# Designing a nanobody against acyl carrier protein

The target is acyl carrier protein from Nocardioides glacieisoli.

Target sequence: MRPSLTTAGAVPGARLDSALGRDQKSPARKGTSPMDEFLQFVAEIFEVDVSAISPDTRYGEIPEWDSLMHLRLIGEIEERYEVELPLDDASDIQTLRDFYALTQA

Starting nanobody, numbered sequentially along the chain: QVQLQESGGGLVQAGGSLRLSCAASGTTFRIPVMGWYRQAPGKEREFVATISDGGRTLYADSVKGRFTISRDNAKNTVYLQMNSLKPEDTAVYYCAVLEKSRSYRPYWGQGTQVTVSS

Structure prediction before any mutation:
């Protein structure tokens, strides 16, 4: 699977921005699971509606999740959850469920 | 503004090796991700390899086992060791980085030509 970067042009200077111009519904907070909170966090990083992703979404499956974003996502999750993900190779993670499971170790 | 200085490209015979370098300067912020992309004439730019500031790597299938990405965090410099080069590796190679301040900002180098002759 080949990830793609969203860019404003070739070189120099590229942007990872993906502007989705629609409102996200705020979920009811009572009863929201930690997995649901994780998906909201990831959706904000990808700048997509949370409905565009699921625990089964795979690396490279959507254009927002390319190789640079994959490594960014690791860093964002480590910062948010105050963990060091136990990975030797970033390609070992395939789904958002895999990411979430690693935060729970 | 992050400035990227690429070096190490050139002409090499098939089966040979080259080492690319890209130094990032002009910032005191973290550079969590650095990497390499390439573009052959008439083709779209394609991913080659990336590396995080913690050393985590990702490679395109076409270069696994032949190319090794590494970085020196103290120098904000990323390297690409390219071994067993093939004519199909001929391309302009671009350094790319993500800088993190309040948000992530991508920067691209100007590219360095790699030509592999048969």
């Amino acid at each position: 699977m080949r990830p793609s970067l969203t860019t404003a042009g070739a070189v120099p200077g590229a942007r990872l921005d993906s502007a989705l111009g629609r409102d996200q519904k705020s979920p009811a907070r009572k009863g929201t699971s930690p997995m649901d909170e994780f998906l909201q966090f990831v959706a904000e990083i990808f700048e997509v509606d949370v409905s565009a992703i699921s625990p089964d979404t795979r690396y490279g499956e959507i254009p927002e999740w390319d190789s640079l974003m994959h490594l960014r996502l690791i860093g964002e999750i480590e910062e948010r959850y105050e963990v060091e993900l136990p990975l030797d190779d970033a390609s070992d993670i395939q789904t958002l469920r895999d990411f979430y499971a690693l935060t729970q170790a | 503004q992050v400035q990227l200085q690429e070096s190490g490209g050139g002409l090499v015979q098939a089966g040979g090796s080259l080492r690319l370098s890209c130094a990032a300067s002009g910032t005191t912020f973290r550079i969590p991700v650095m990497g390499w992309y390439r573009q052959a004439p008439g083709k779209e730019r394609e991913f080659v390899a990336t590396i995080s500031d913690g050393g985590r790597t990702l490679y395109a299938d076409s270069v696994k086992g032949r190319f090794t990405i590494s970085r020196d965090n103290a120098k904000n410099t990323v390297y690409l060791q390219m071994n067993s080069l093939k004519p199909e590796d001929t391309a302009v190679y671009y350094c790319a980085v993500l800088e993190k301040s309040r948000s992530y900002r991508p920067y691209w180098g100007q590219g360095t030509q790699v030509t592999v002759s048969s």

All structures and outcomes here are computed predictions about the binding interface, and none is measured.

## 1. V33N

The starting nanobody is the current lead. Its V33, in CDR1, rests against target L68 and L71. What does V33N do?

Prediction: The candidate is expected to be a weaker binder, and the model cannot place it with confidence. A polar amide is probably a poor partner for these leucines.

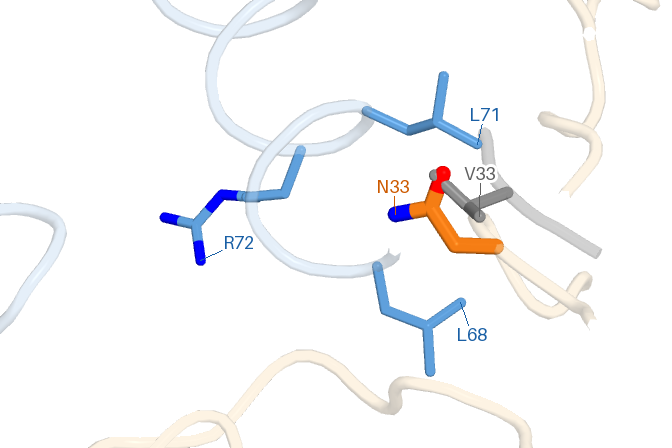
V33N near target L68, L71 and R72, with the old side chain gray, the new one orange and target residues blue. Each close-up shows one of several predicted models, with close polar atoms joined by dashes; some don't hold up in repeat predictions, and the text doesn't count them.

## 2. L58R

Binder L58, in CDR2, lies against target S67 and S91. How does L58R fare?

Prediction: It is predicted to bind far worse than the current lead. No reliable pose emerges, perhaps because a long, charged side chain is hard to bury here.

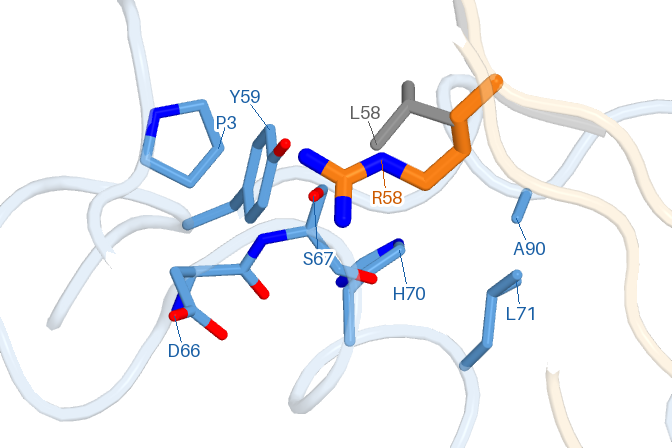
L58R overlaid near target S67, H70, L71 and A90.

## 3. P106I

Binder P106, in CDR3, has no consistent contact with the target. Does P106I matter?

Prediction: The candidate is far less likely to bind, by the model, and its placement is uncertain. Contacts do not explain this, though proline's rigid ring may help shape the loop.

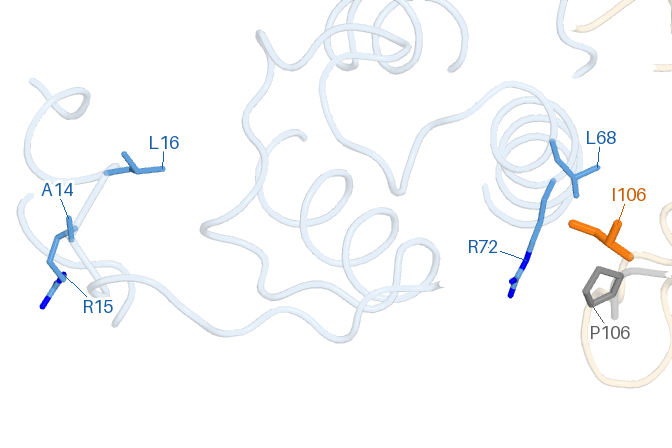
P106I near target L16, L68 and R72.

## 4. I51Y

Binder I51, in CDR2, only grazes target L71. What follows from I51Y?

Prediction: This replacement scores below the current lead and leaves no dependable pose. The larger ring may disturb the nanobody's own packing.

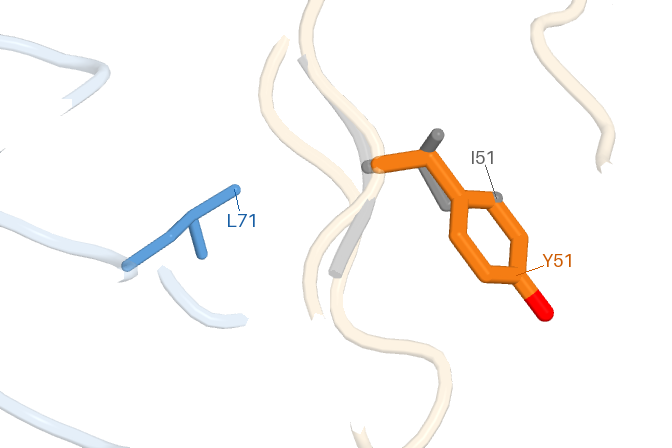
I51Y overlaid near target L71.

## 5. L58G and A96W

Binder L58 meets target S67 and S91, while A96, in CDR3, brushes target L68. What happens with L58G and A96W together?

Prediction: The pair is predicted to bind worse, with no clear placement. Glycine could leave a gap and tryptophan could crowd its neighbors, but their effects cannot be separated.

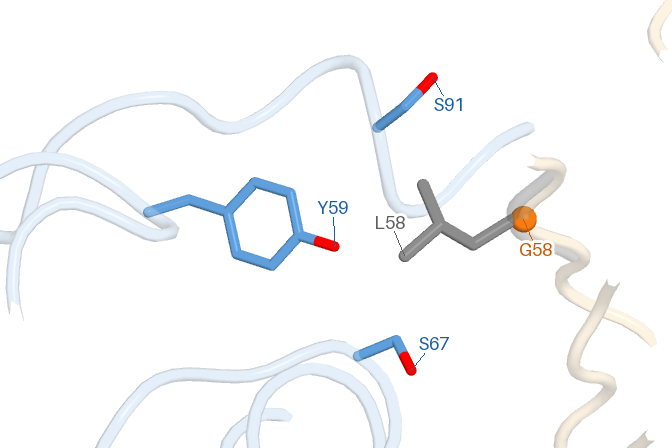
L58G overlaid near target Y59, S67 and S91.

## 6. S52T and Y104R

Binder S52, in CDR2, makes slight contact with target L71, and Y104, in CDR3, leans on target R72 and E76. How do S52T and Y104R fare together?

Prediction: A much weaker binder is expected, and the pose is unresolved. The new arginine might repel target R72, or threonine's extra methyl might not fit.

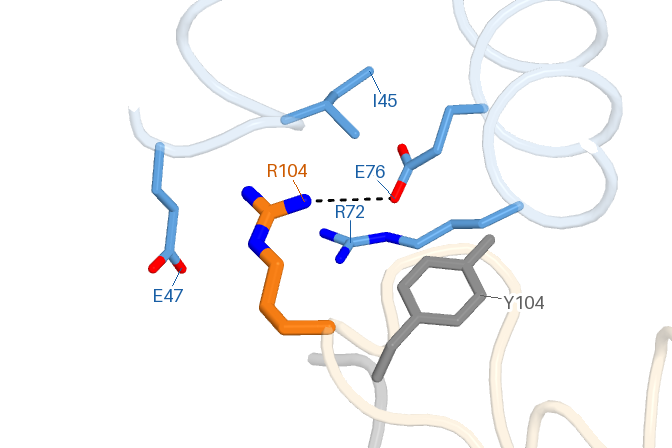
Y104R near target E47, R72 and E76.

## 7. Y104D

Binder Y104 sets its ring against target R72 and E76. What does Y104D do?

Prediction: The candidate is predicted to bind better and becomes the current lead. The pose shifts, bringing binder V33 against target R72 and binder L58 against target H70 and L71. D104 itself sits near the like charge of target E47, which is normally unfavorable. The gain may therefore come from the closer packing allowed once the ring is gone.

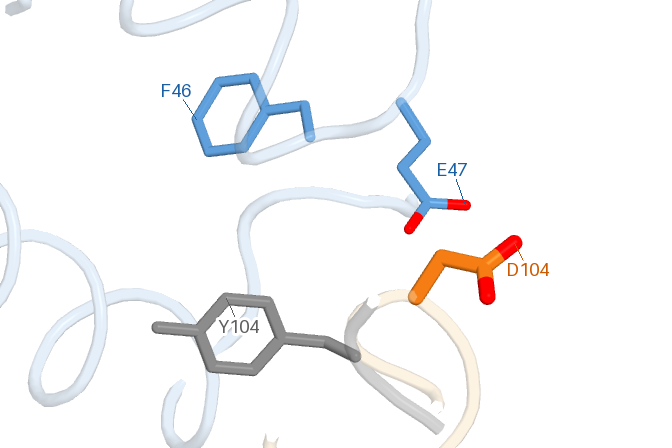
Y104D near target F46 and E47, with the old binder laid onto the new pose.

## 8. P106D

In the current lead, binder P106 rests on target L68. What is the effect of P106D?

Prediction: By the model, the candidate is less likely to bind. D106 lies near negatively charged target D66, and binder L58 loses target L71. Repulsion and lost packing seem to outweigh a new salt bridge between binder K64 and target D89.

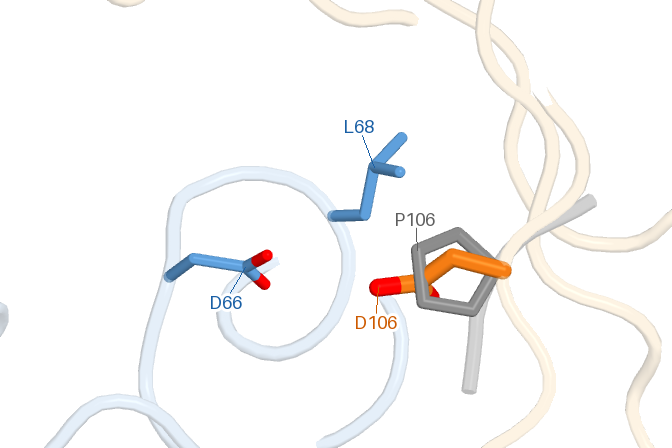
P106D near target D66 and L68.

## 9. S103M

Binder S103, in CDR3, hydrogen-bonds to target E47 and has a backbone hydrogen bond with target R72. How does S103M compare?

Prediction: It scores above the current lead and takes its place. M103 gives up the bond to E47, keeps the backbone bond and adds packing against R72. Methionine's flexible, nonpolar chain probably suits the hydrocarbon stretch of that arginine.

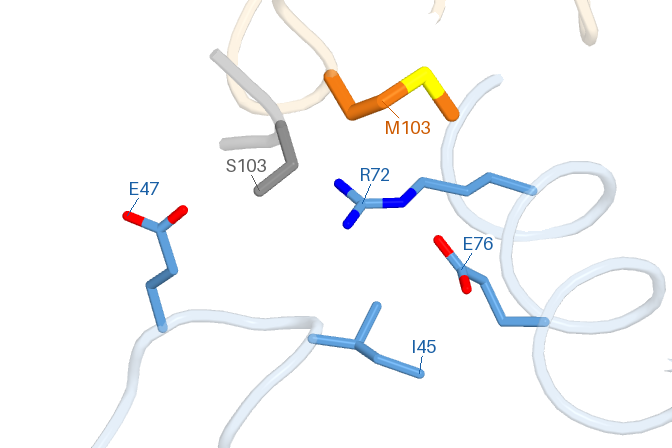
S103M near target I45, E47, R72 and E76.

## 10. T50F and M103E

Binder T50, in CDR2, contacts target S67 and L68, while M103 packs and hydrogen-bonds with target R72. What comes of T50F with M103E?

Prediction: The candidate is expected to be a far weaker binder and has no trustworthy pose. Phenylalanine may be too bulky, or glutamate may be repelled by nearby target E47.

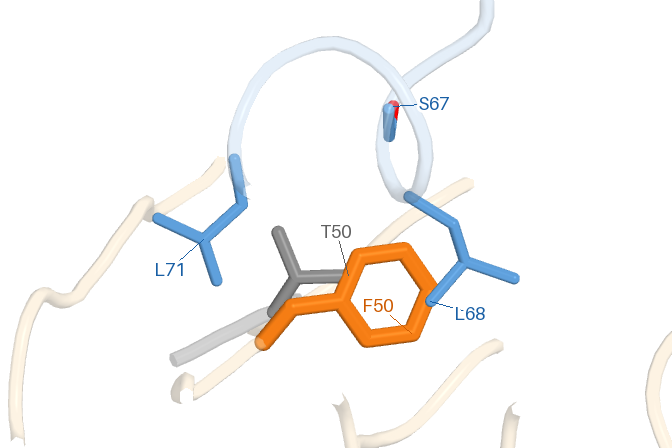
T50F near target S67, L68 and L71.

## 11. T50I and D104F

Binder T50 sits against target S67 and L68, and D104 is near target E47. How does combining T50I and D104F turn out?

Prediction: The combination scores far below the current lead, and the model settles on no placement. Both replacements add nonpolar bulk, and either could disrupt the fit.

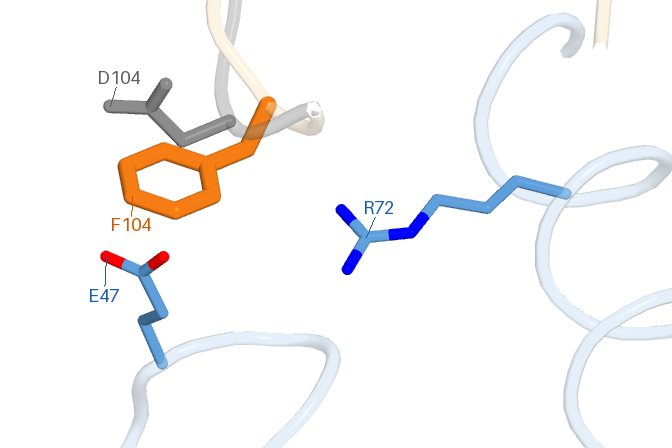
D104F overlaid near target E47 and R72.

## 12. R56I and T57Y

In CDR2, binder R56 packs against target I74 and L87, forms a salt bridge with target E78 and hydrogen-bonds to the backbone of target L85. Binder T57 just reaches target D89 and A90. What do R56I and T57Y do together?

Prediction: This candidate is predicted to bind far better and becomes the current lead. I56 drops the polar bonds but nestles against target I74, L87 and A90. Y57 lies along target D88 and D89, and its backbone hydrogen-bonds to the backbones of target D88 and A90. Binder K100 gains a salt bridge with target E79, while binder V33 and T50 lose packing on target L68, and T50 also on target S67.

A nonpolar fit beside a backbone pairing plausibly explains the gain, though neither replacement can be credited alone.

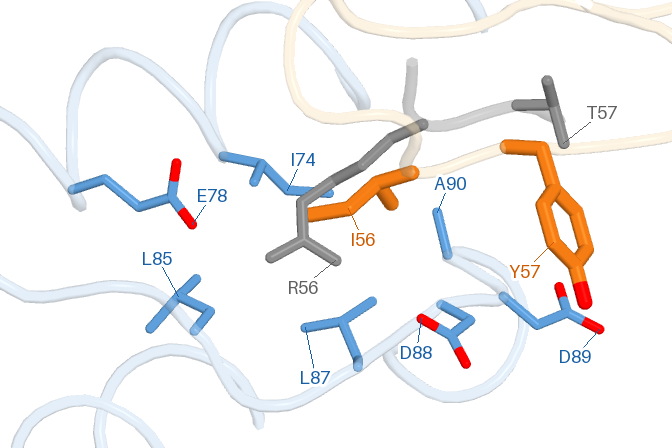
R56I and T57Y near target I74, E78, L87, D88, D89 and A90.

## 13. T50I and S101G

Binder T50 now only skims target S67, L68 and L71, and S101, in CDR3, has no lasting target contact. What results from T50I with S101G?

Prediction: Binding is predicted to be much worse. I50 reaches target H70, L71 and I74, while G101 still makes no steady contact. The pose shifts: binder Y37 and F47 rearrange around target S67 and H70, and binder I56 loses target L87. Isoleucine may displace the target, or glycine may loosen CDR3.

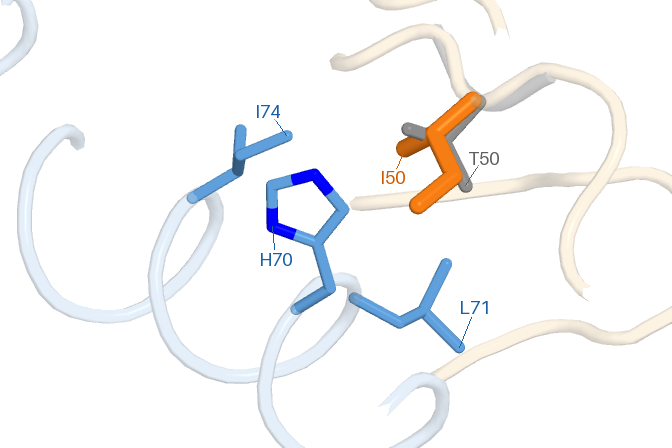
T50I near target H70, L71 and I74, with the old binder laid onto the new pose.

## 14. D104F

Binder D104 still lies near the like charge of target E47. What does D104F do alone?

Prediction: The candidate is much less likely to bind, by the model. F104 packs against target R72 and binder L58 reaches target Y59, but binder M103 loses both its packing and its backbone bond with R72. The ring appears to displace a more useful neighbor.

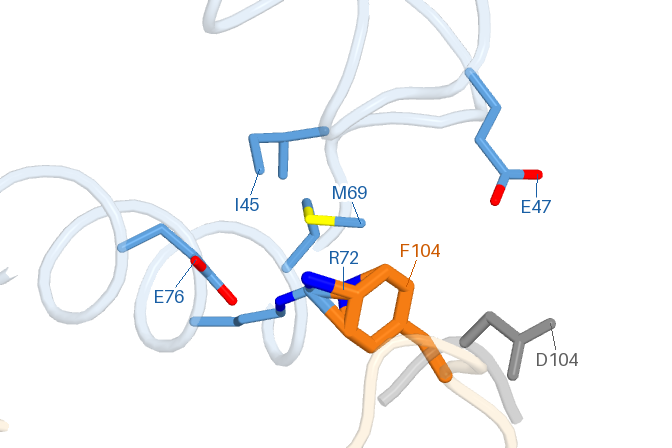
D104F near target E47, M69, R72 and E76.

## 15. P106D

Binder P106 still contacts target L68. How does P106D fare in the lead that now carries I56, Y57 and M103?

Prediction: It scores far below the current lead. D106 finds no steady partner, and binder D104 moves away from target E47. Binder V33 and T50 regain target L68, but the salt bridge from binder K100 to target E79 and the backbone bond from binder M103 to target R72 disappear. This suggests that proline holds CDR3 in position.

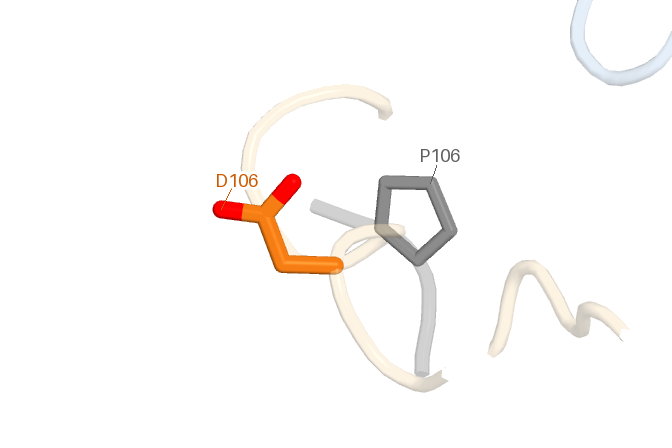
Close-up of P106D, with the old binder laid onto the new pose.

## 16. L98E

Binder L98, in CDR3, packs against target L68 and R72. What is the effect of L98E?

Prediction: A far weaker binder is expected. E98 only brushes R72 and forms no salt bridge. Binder M103 loses its backbone bond to R72, and binder D104 moves away from target E47. The site seems to need nonpolar packing more than an opposite charge.

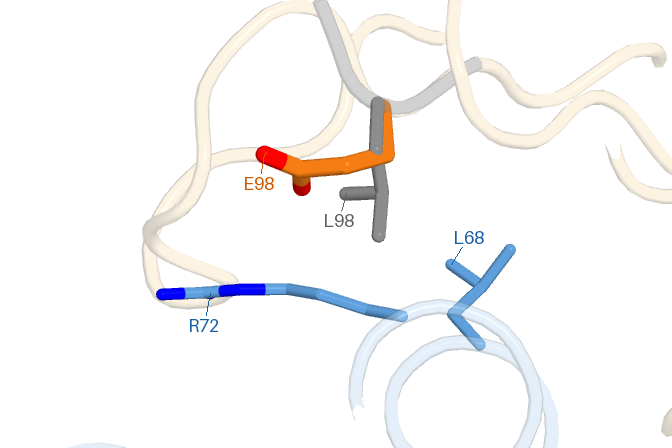
L98E near target L68 and R72.

## 17. V33A

Binder V33 rests on target L71. What changes with V33A?

Prediction: The candidate is predicted to bind worse. A33 still contacts L71, and binder T50 now packs there too, so the contacts give no clear explanation. Alanine may simply fill the space less well.

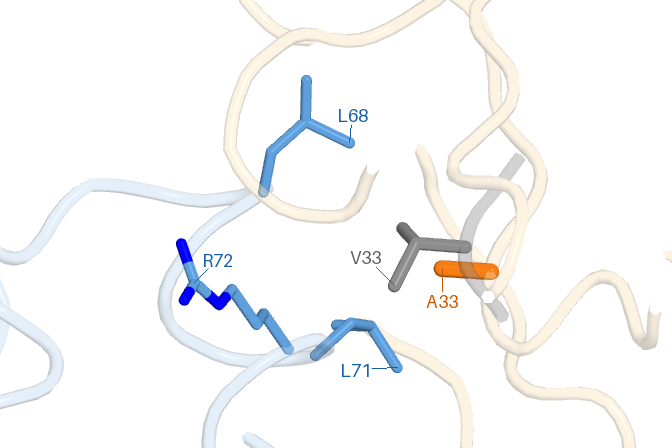
V33A near target L68, L71 and R72.

## 18. S52V

Binder S52 lies at the edge of contact with target L71. How does S52V compare?

Prediction: The model rates it far less likely to bind and gives no convincing pose. Valine, like the threonine tried here earlier, branches close to the backbone, which this spot may not accommodate.

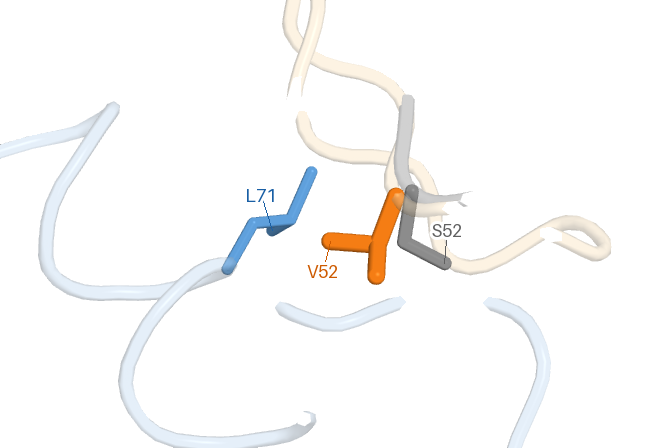
S52V overlaid near target L71.

## 19. G55L

Binder G55, in CDR2, makes only glancing contact with target D88. What does G55L do?

Prediction: It scores far below the current lead, even though L55 packs against target L87 and binder T50 gains target L71. These contacts do not account for the drop. The turn may need a backbone shape that glycine adopts more easily.

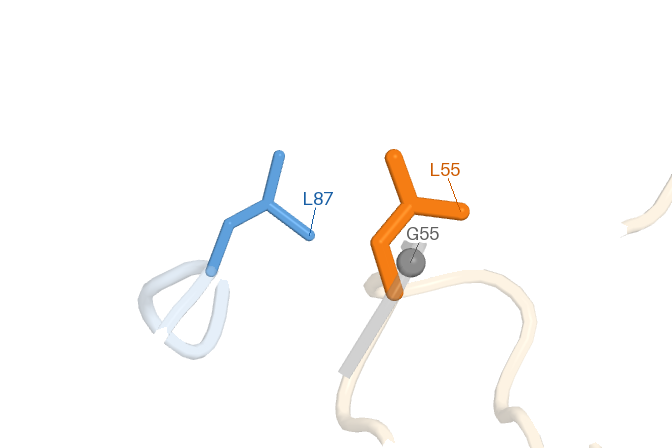
G55L near target L87, with the old binder laid onto the new pose.

## The final design

The best design is candidate 12, which carries R56I, T57Y, S103M and Y104D. It is predicted to bind far better than the starting nanobody, and its modelled interface is confident.

Final sequence: QVQLQESGGGLVQAGGSLRLSCAASGTTFRIPVMGWYRQAPGKEREFVATISDGGIYLYADSVKGRFTISRDNAKNTVYLQMNSLKPEDTAVYYCAVLEKSRMDRPYWGQGTQVTVSS

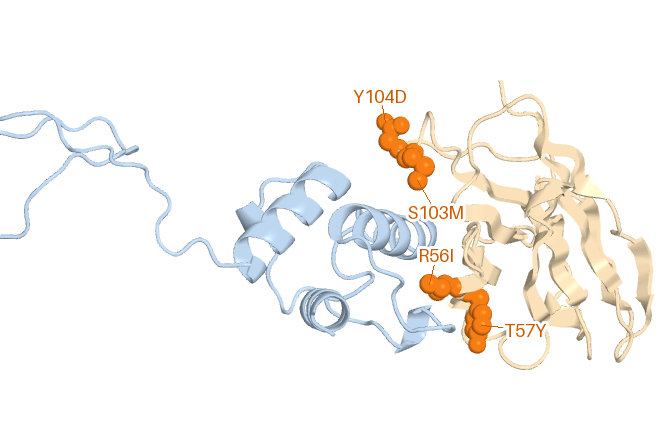
The final complex, with the target pale blue, the binder pale orange and side chains that differ from the start as orange spheres.

## What this target wants from a binder

The predictions favor nonpolar side chains along the target helix from S67 to I74. Binder V33 meets L71, binder L58 spans S67, H70 and L71 as well as A90 and S91, and binder L98 and P106 cover L68. From the framework, Y37 hydrogen-bonds to target S67 and packs on L68, while F47 rests against S67.

Around target L87 to A90, the model favors binder I56 and Y57 as a pair, combining nonpolar packing with backbone hydrogen bonds. At target R72, it favors packing from binder L98 and M103, along with M103's backbone bond. Aspartate does better than an aromatic ring at binder position 104, despite nearby target E47. Salt bridges from binder K64 to target D89 and from binder K100 to target E79 complete the interface.

The predictions disfavor a smaller or polar residue at binder position 33, charge at 58 or 98, larger side chains at 51, 52 or 55, and loss of P106. Larger residues at 50 also fare badly, though they appear only alongside other replacements. An added contact is no guarantee of better predicted binding, especially when it disturbs an existing one.